# Designing a nanobody against an excisionase-family DNA binding domain

The target was an excisionase-family DNA binding domain from Mycobacteriaceae.

Target sequence: MTVEANTLAAQIAALITAAQVATTPSPREPLVPTLFTVPEAAKHLRCAESTVWQLLRARELRSTRVGRRRFIPADAITEYLAGMSA

Starting nanobody, numbered sequentially along the chain: EVQLVESGGGLVQPGGSLRLSCAASGRTDSIGKLGWFRQAPGQEREFVALIAVILDTTDYSDSAKGRFTISRDNAKNTVYLQMNSLKPEDTGVYFCAAKGKGVDSPIYWGQGTQVTVSS

All structures and binding effects described here came from computer prediction, not laboratory measurement.

## Round 1

Changing T to R at binder position 57, in CDR2, gave a firmer predicted hold on the target than the starting design had. T57 had made no lasting contact, whereas R57 hydrogen-bonded to the backbone of target L45 and R46. Arginine's length probably brought its donor groups within reach of backbone oxygens. Although binder G102 lost a backbone hydrogen bond to target R59, the change was kept.

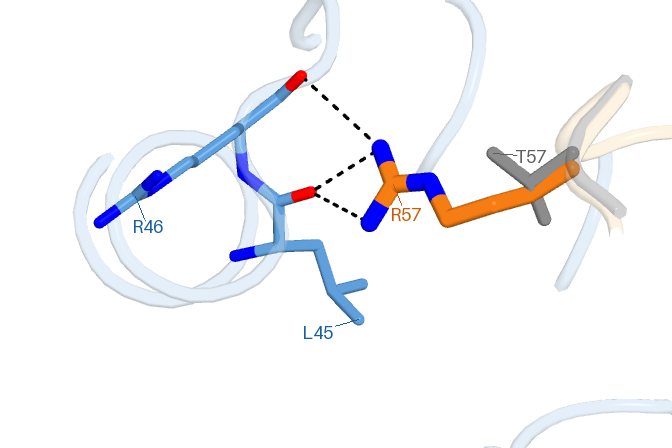
T to R at position 57 near target L45 and R46, with the old side chain gray, the new one orange and target residues blue. Each close-up shows one of several predicted models, with close polar atoms joined by dashes; only those that persist from model to model count as bonds in the text.

## Round 2

The mutant with K to R at position 101, in CDR3, was expected to bind about as well as the best design so far. Both side chains lay against target A58 and E60, and arginine added a salt bridge to E60. Exposed charge pairs often gain little because water competes for them, which may have applied here. K101 stayed.

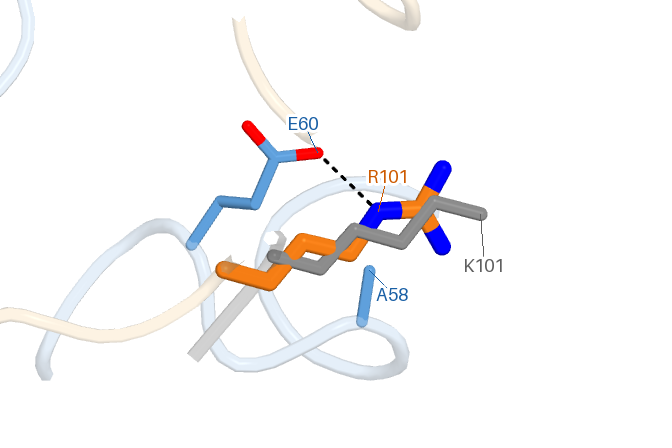
K to R at position 101, beside target A58 and E60.

## Round 3

Given G to L at position 100 and V to I at position 103, both in CDR3, the binder was predicted to bind far better. L100 only grazed target E60, where glycine had made no regular contact. I103 retained valine's backbone pairing with target R59 and also rested against R62. Binder K33 gained a hydrogen bond to the backbone of target G83, and the backbone of binder G102 gained one to E60.

The larger side chains may have settled the loop against the target, but neither could be credited separately. Both were carried forward.

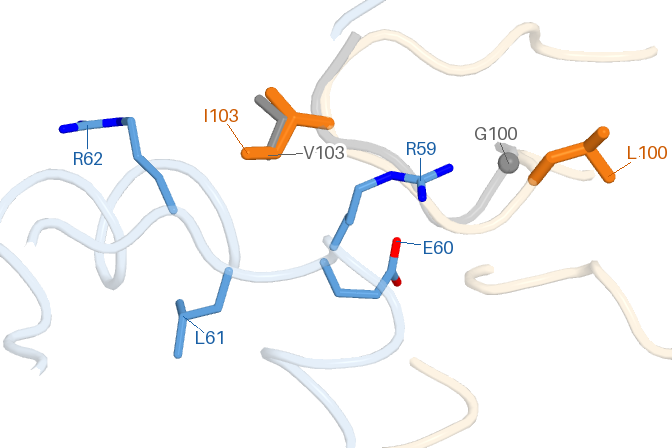
G to L at position 100 and V to I at position 103, with target R59, E60, L61 and R62.

## Round 4

The variant with L to Y at position 34, in CDR1, brought neither gain nor loss in predicted binding. Tyrosine, like leucine, only brushed target M84, so its ring apparently found nothing further to engage. L34 remained.

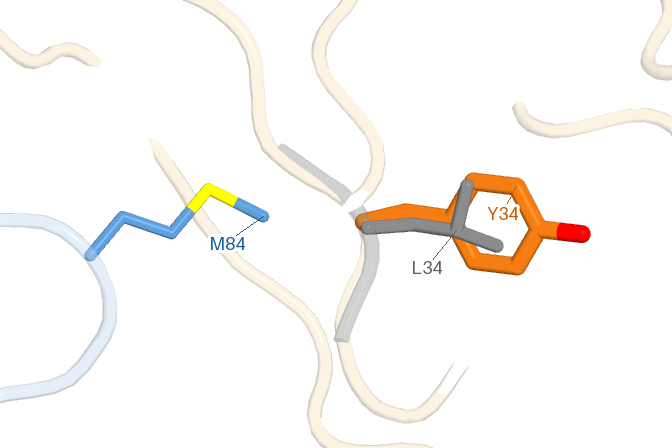
L to Y at position 34, near target M84.

## Round 5

Changing K to V at position 33, in CDR1, left the modelled hold far looser than that of the best design so far. K33 had lain against target Y80 and hydrogen-bonded to the backbone of Y80 and G83. The variant could not be placed reliably on the target, so its contacts were unknown. Valine is short and has no side-chain donor, and so presumably could not replace this anchor. K33 was retained.

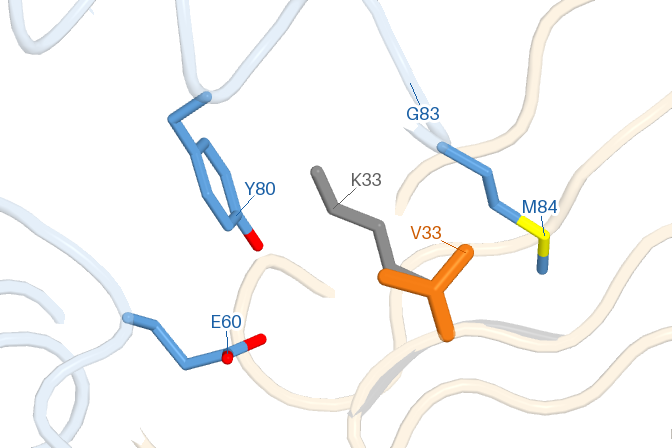
K to V at position 33, overlaid on the earlier design's pose, with target E60, Y80, G83 and M84.

## Round 6

The mutant with G to F at position 35, in CDR1, was expected to bind less avidly. Glycine had sat at the edge of target M84, but phenylalanine found no consistent contact, and the binder shifted. Binder A97 and K99 came away from M84, and K33 lost its bond to target G83. The ring probably took up room needed for a close fit, and G35 stayed.

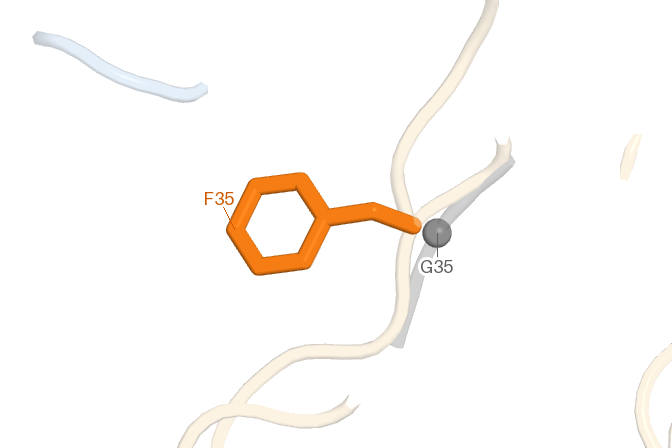
G to F at position 35, with the old binder overlaid on the new pose and no target residue near enough to draw.

## Round 7

With A to F at position 52, in CDR2, the binder was predicted to bind better. Alanine had scarcely reached target Y80, whereas phenylalanine lay against both Y80 and L81, a helical patch whose aromatic and aliphatic surfaces suit a nonpolar ring. Binder L50 also gained contact with target M84, while binder L55 gave up its contact with Y80. This became the best design so far.

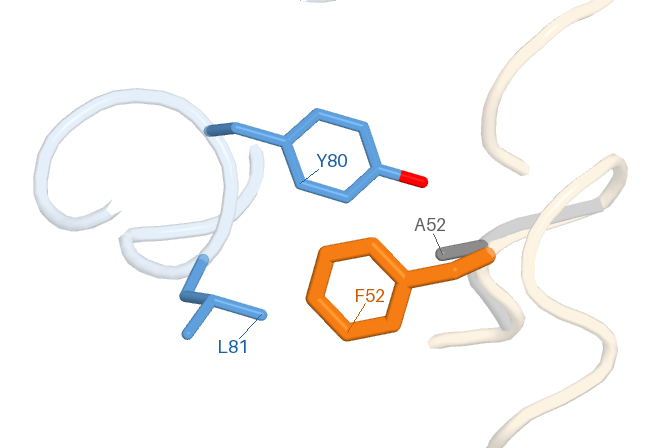
A to F at position 52, beside target Y80 and L81.

## Round 8

The variant with L to N at binder position 55, in CDR2, was dropped, with far weaker predicted binding. Leucine had rested against target C47, and the asparagine variant yielded no trustworthy arrangement of the complex. A polar amide was plausibly a poor substitute for leucine's nonpolar bulk beside cysteine.

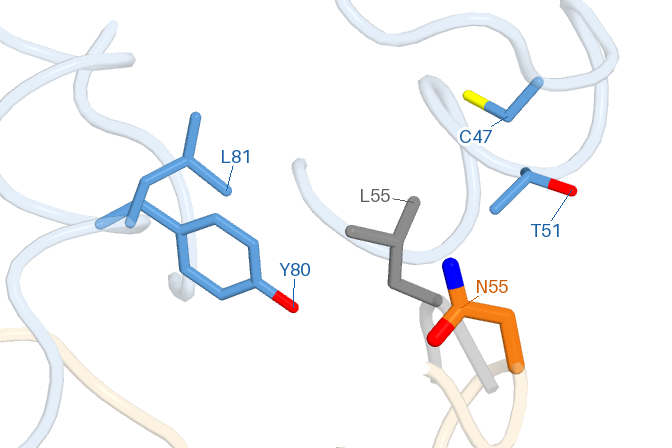
L to N at position 55, overlaid on the earlier design's pose, with target C47, T51, Y80 and L81.

## Round 9

Changing F to G at position 52 greatly loosened the predicted hold relative to the best design so far. Glycine lost the ring's contacts with target Y80 and L81. Binder L55 now met target T51, L55 and Y80, but binder K33 and R57 lost their bonds to target G83 and R46, respectively. The ring therefore seemed to support neighbouring contacts as well as its own. F52 stayed.

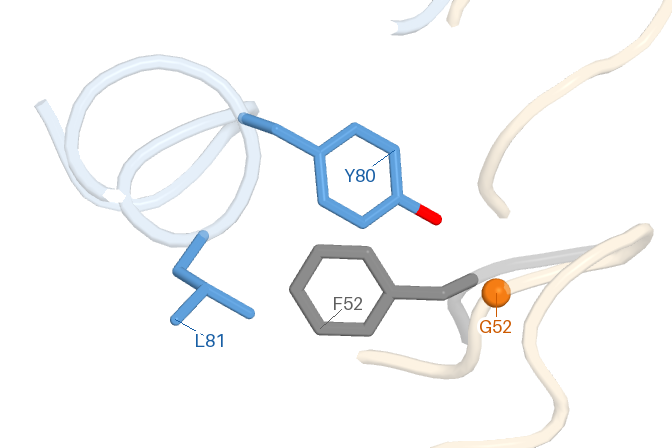
F to G at position 52, near target Y80 and L81.

## Round 10

The mutant with G to S at position 102, in CDR3, was expected to bind less tightly. Glycine's backbone had hydrogen-bonded to target E60, but serine only skimmed A58 and R59. The bond may have required a loop shape that glycine adopts more easily. Despite a new contact between binder F52 and target G83, the change was discarded.

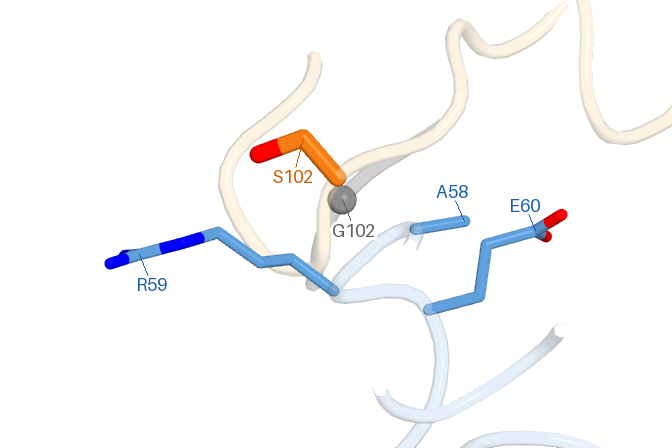
G to S at position 102, with target A58, R59 and E60.

## Round 11

Given F to T at position 52 and R to N at position 57, the binder was predicted to bind much worse. T52 touched and hydrogen-bonded to target Y80 but did not reach L81. N57 lay against L81, without arginine's bonds to the backbone of target L45 and R46.

Binder K33 gained a bond to the backbone of target E79, binder L55 met target L45 and Y80, and binder K101 left target A58. The new contacts apparently did not compensate, though this round could not divide the loss between the changes. Neither was kept.

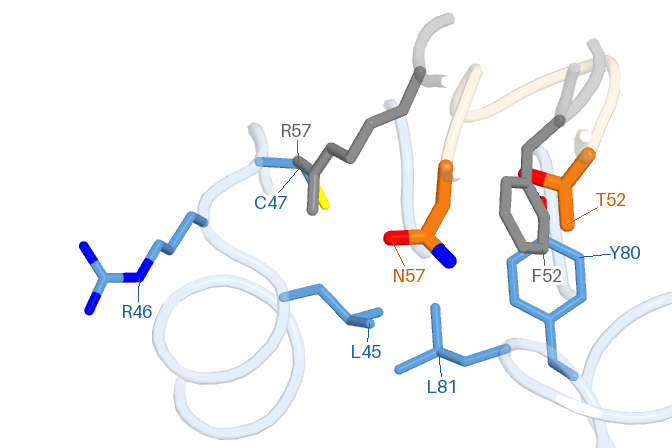
F to T at position 52 and R to N at position 57, with target L45, R46, C47, Y80 and L81.

## Round 12

The variant with A to P at position 97, in CDR3, showed essentially no change in predicted binding. Both residues rested against target M84, suggesting that either compact, nonpolar side chain served. A97 was left in place.

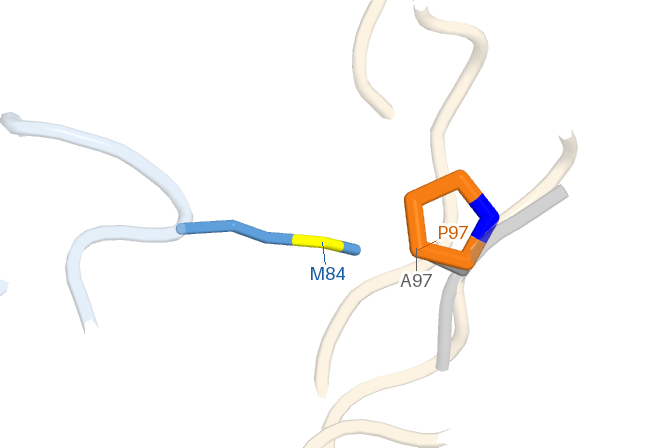
A to P at position 97, beside target M84.

## Round 13

Changing F to R at position 52 gave a looser computed hold than that of the best design so far. Arginine still lay against target Y80 and L81 and added hydrogen bonds to their backbone, while binder L55 regained Y80. Contacts alone did not explain the loss, but moving a charge out of water onto this hydrophobic patch may have cost more than the bonds repaid. F52 was retained.

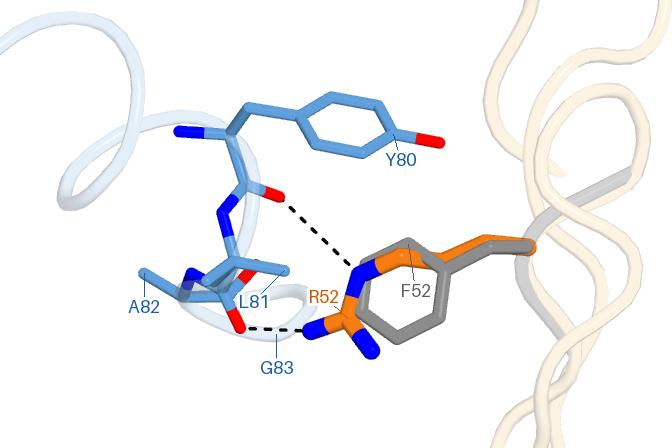
F to R at position 52, with target Y80, L81, A82 and G83.

## Round 14

The mutant with L to A at binder position 55 was expected to bind less avidly. Alanine touched target Y80 instead of C47. Together with the larger loss for asparagine, this suggested that the site needed both nonpolar character and leucine's reach. Leucine stayed.

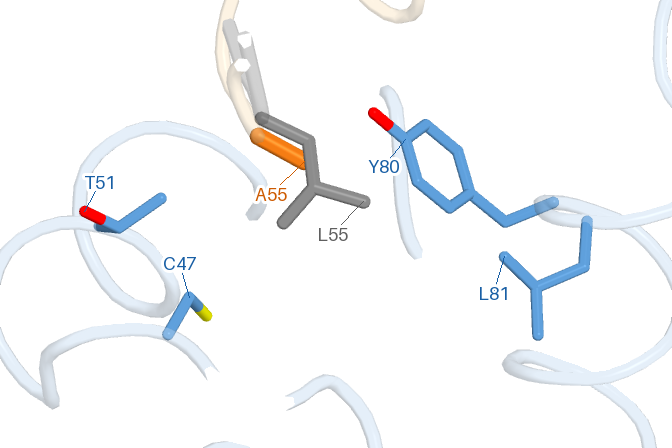
L to A at position 55, with target C47, T51, Y80 and L81.

## Round 15

With L to I at position 34, the binder was predicted to bind about the same. Isoleucine made only glancing contact with target M84, as leucine and tyrosine had, so this side chain seemed peripheral to the interface. The change was not adopted.

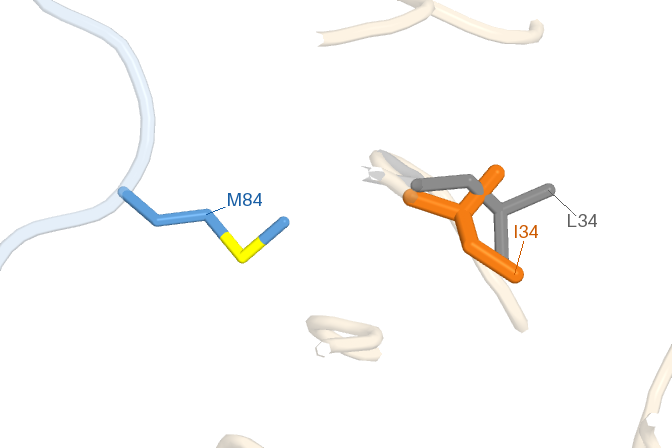
L to I at position 34, near target M84.

## Round 16

The variant with R to N at position 57 alone was dropped, with weaker predicted binding. Asparagine lost the bonds to the backbone of target L45 and R46 and held no other contact. Like the original threonine, it was polar but probably too short. The loss was smaller than in round 11, implying that threonine at position 52 had added its own cost there.

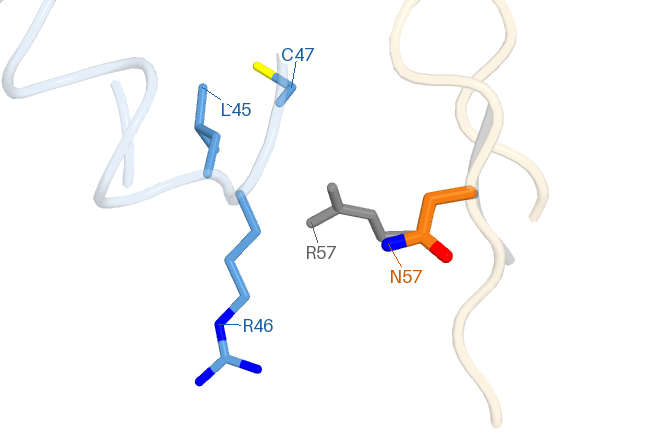
R to N at position 57, with target L45, R46 and C47.

## The resulting design

The best design overall came from round 7 and combined A to F at position 52, T to R at position 57, G to L at position 100 and V to I at position 103. It was predicted to bind far better than the starting nanobody, with a confidently modelled interface.

Final sequence: EVQLVESGGGLVQPGGSLRLSCAASGRTDSIGKLGWFRQAPGQEREFVALIFVILDRTDYSDSAKGRFTISRDNAKNTVYLQMNSLKPEDTGVYFCAAKLKGIDSPIYWGQGTQVTVSS

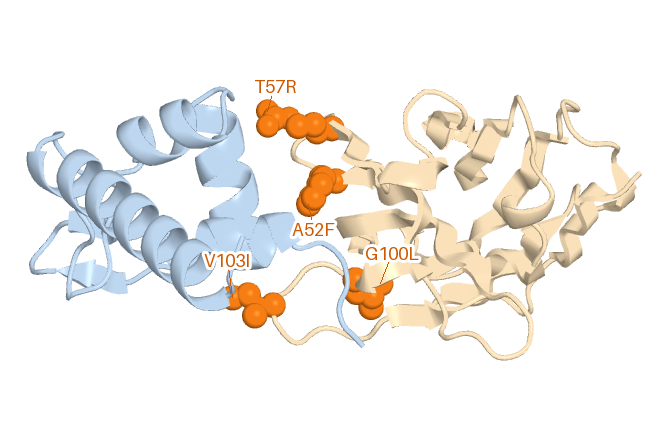
The whole final complex, with the target pale blue, the binder pale orange and side chains that differ from the start as orange spheres.

## What the target wants from a binder

The predictions favored nonpolar cover for the target's hydrophobic surfaces: an aromatic ring at binder position 52 against Y80 and L81, and leucine at binder position 55 against C47. Binder F37, L50, A97, K99 and I107 surrounded target M84, and binder I54 met target Q54 and L55, although of these only position 97 was varied.

They also favored long hydrogen-bond donors that reached the target's backbone, with binder K33 at Y80 and G83 and binder R57 at L45 and R46. In CDR3, they preferred glycine at position 102 and the pair L100 and I103 along the target loop from R59 to R62.

The changes to avoid, by these predictions, were shortening the side chains at binder positions 33, 52, 55 or 57, placing a charge at 52 or a polar amide at 55, and replacing the glycines at 35 or 102. The substitutions tried at 34, 97 and 101 made little predicted difference, even when one added a salt bridge.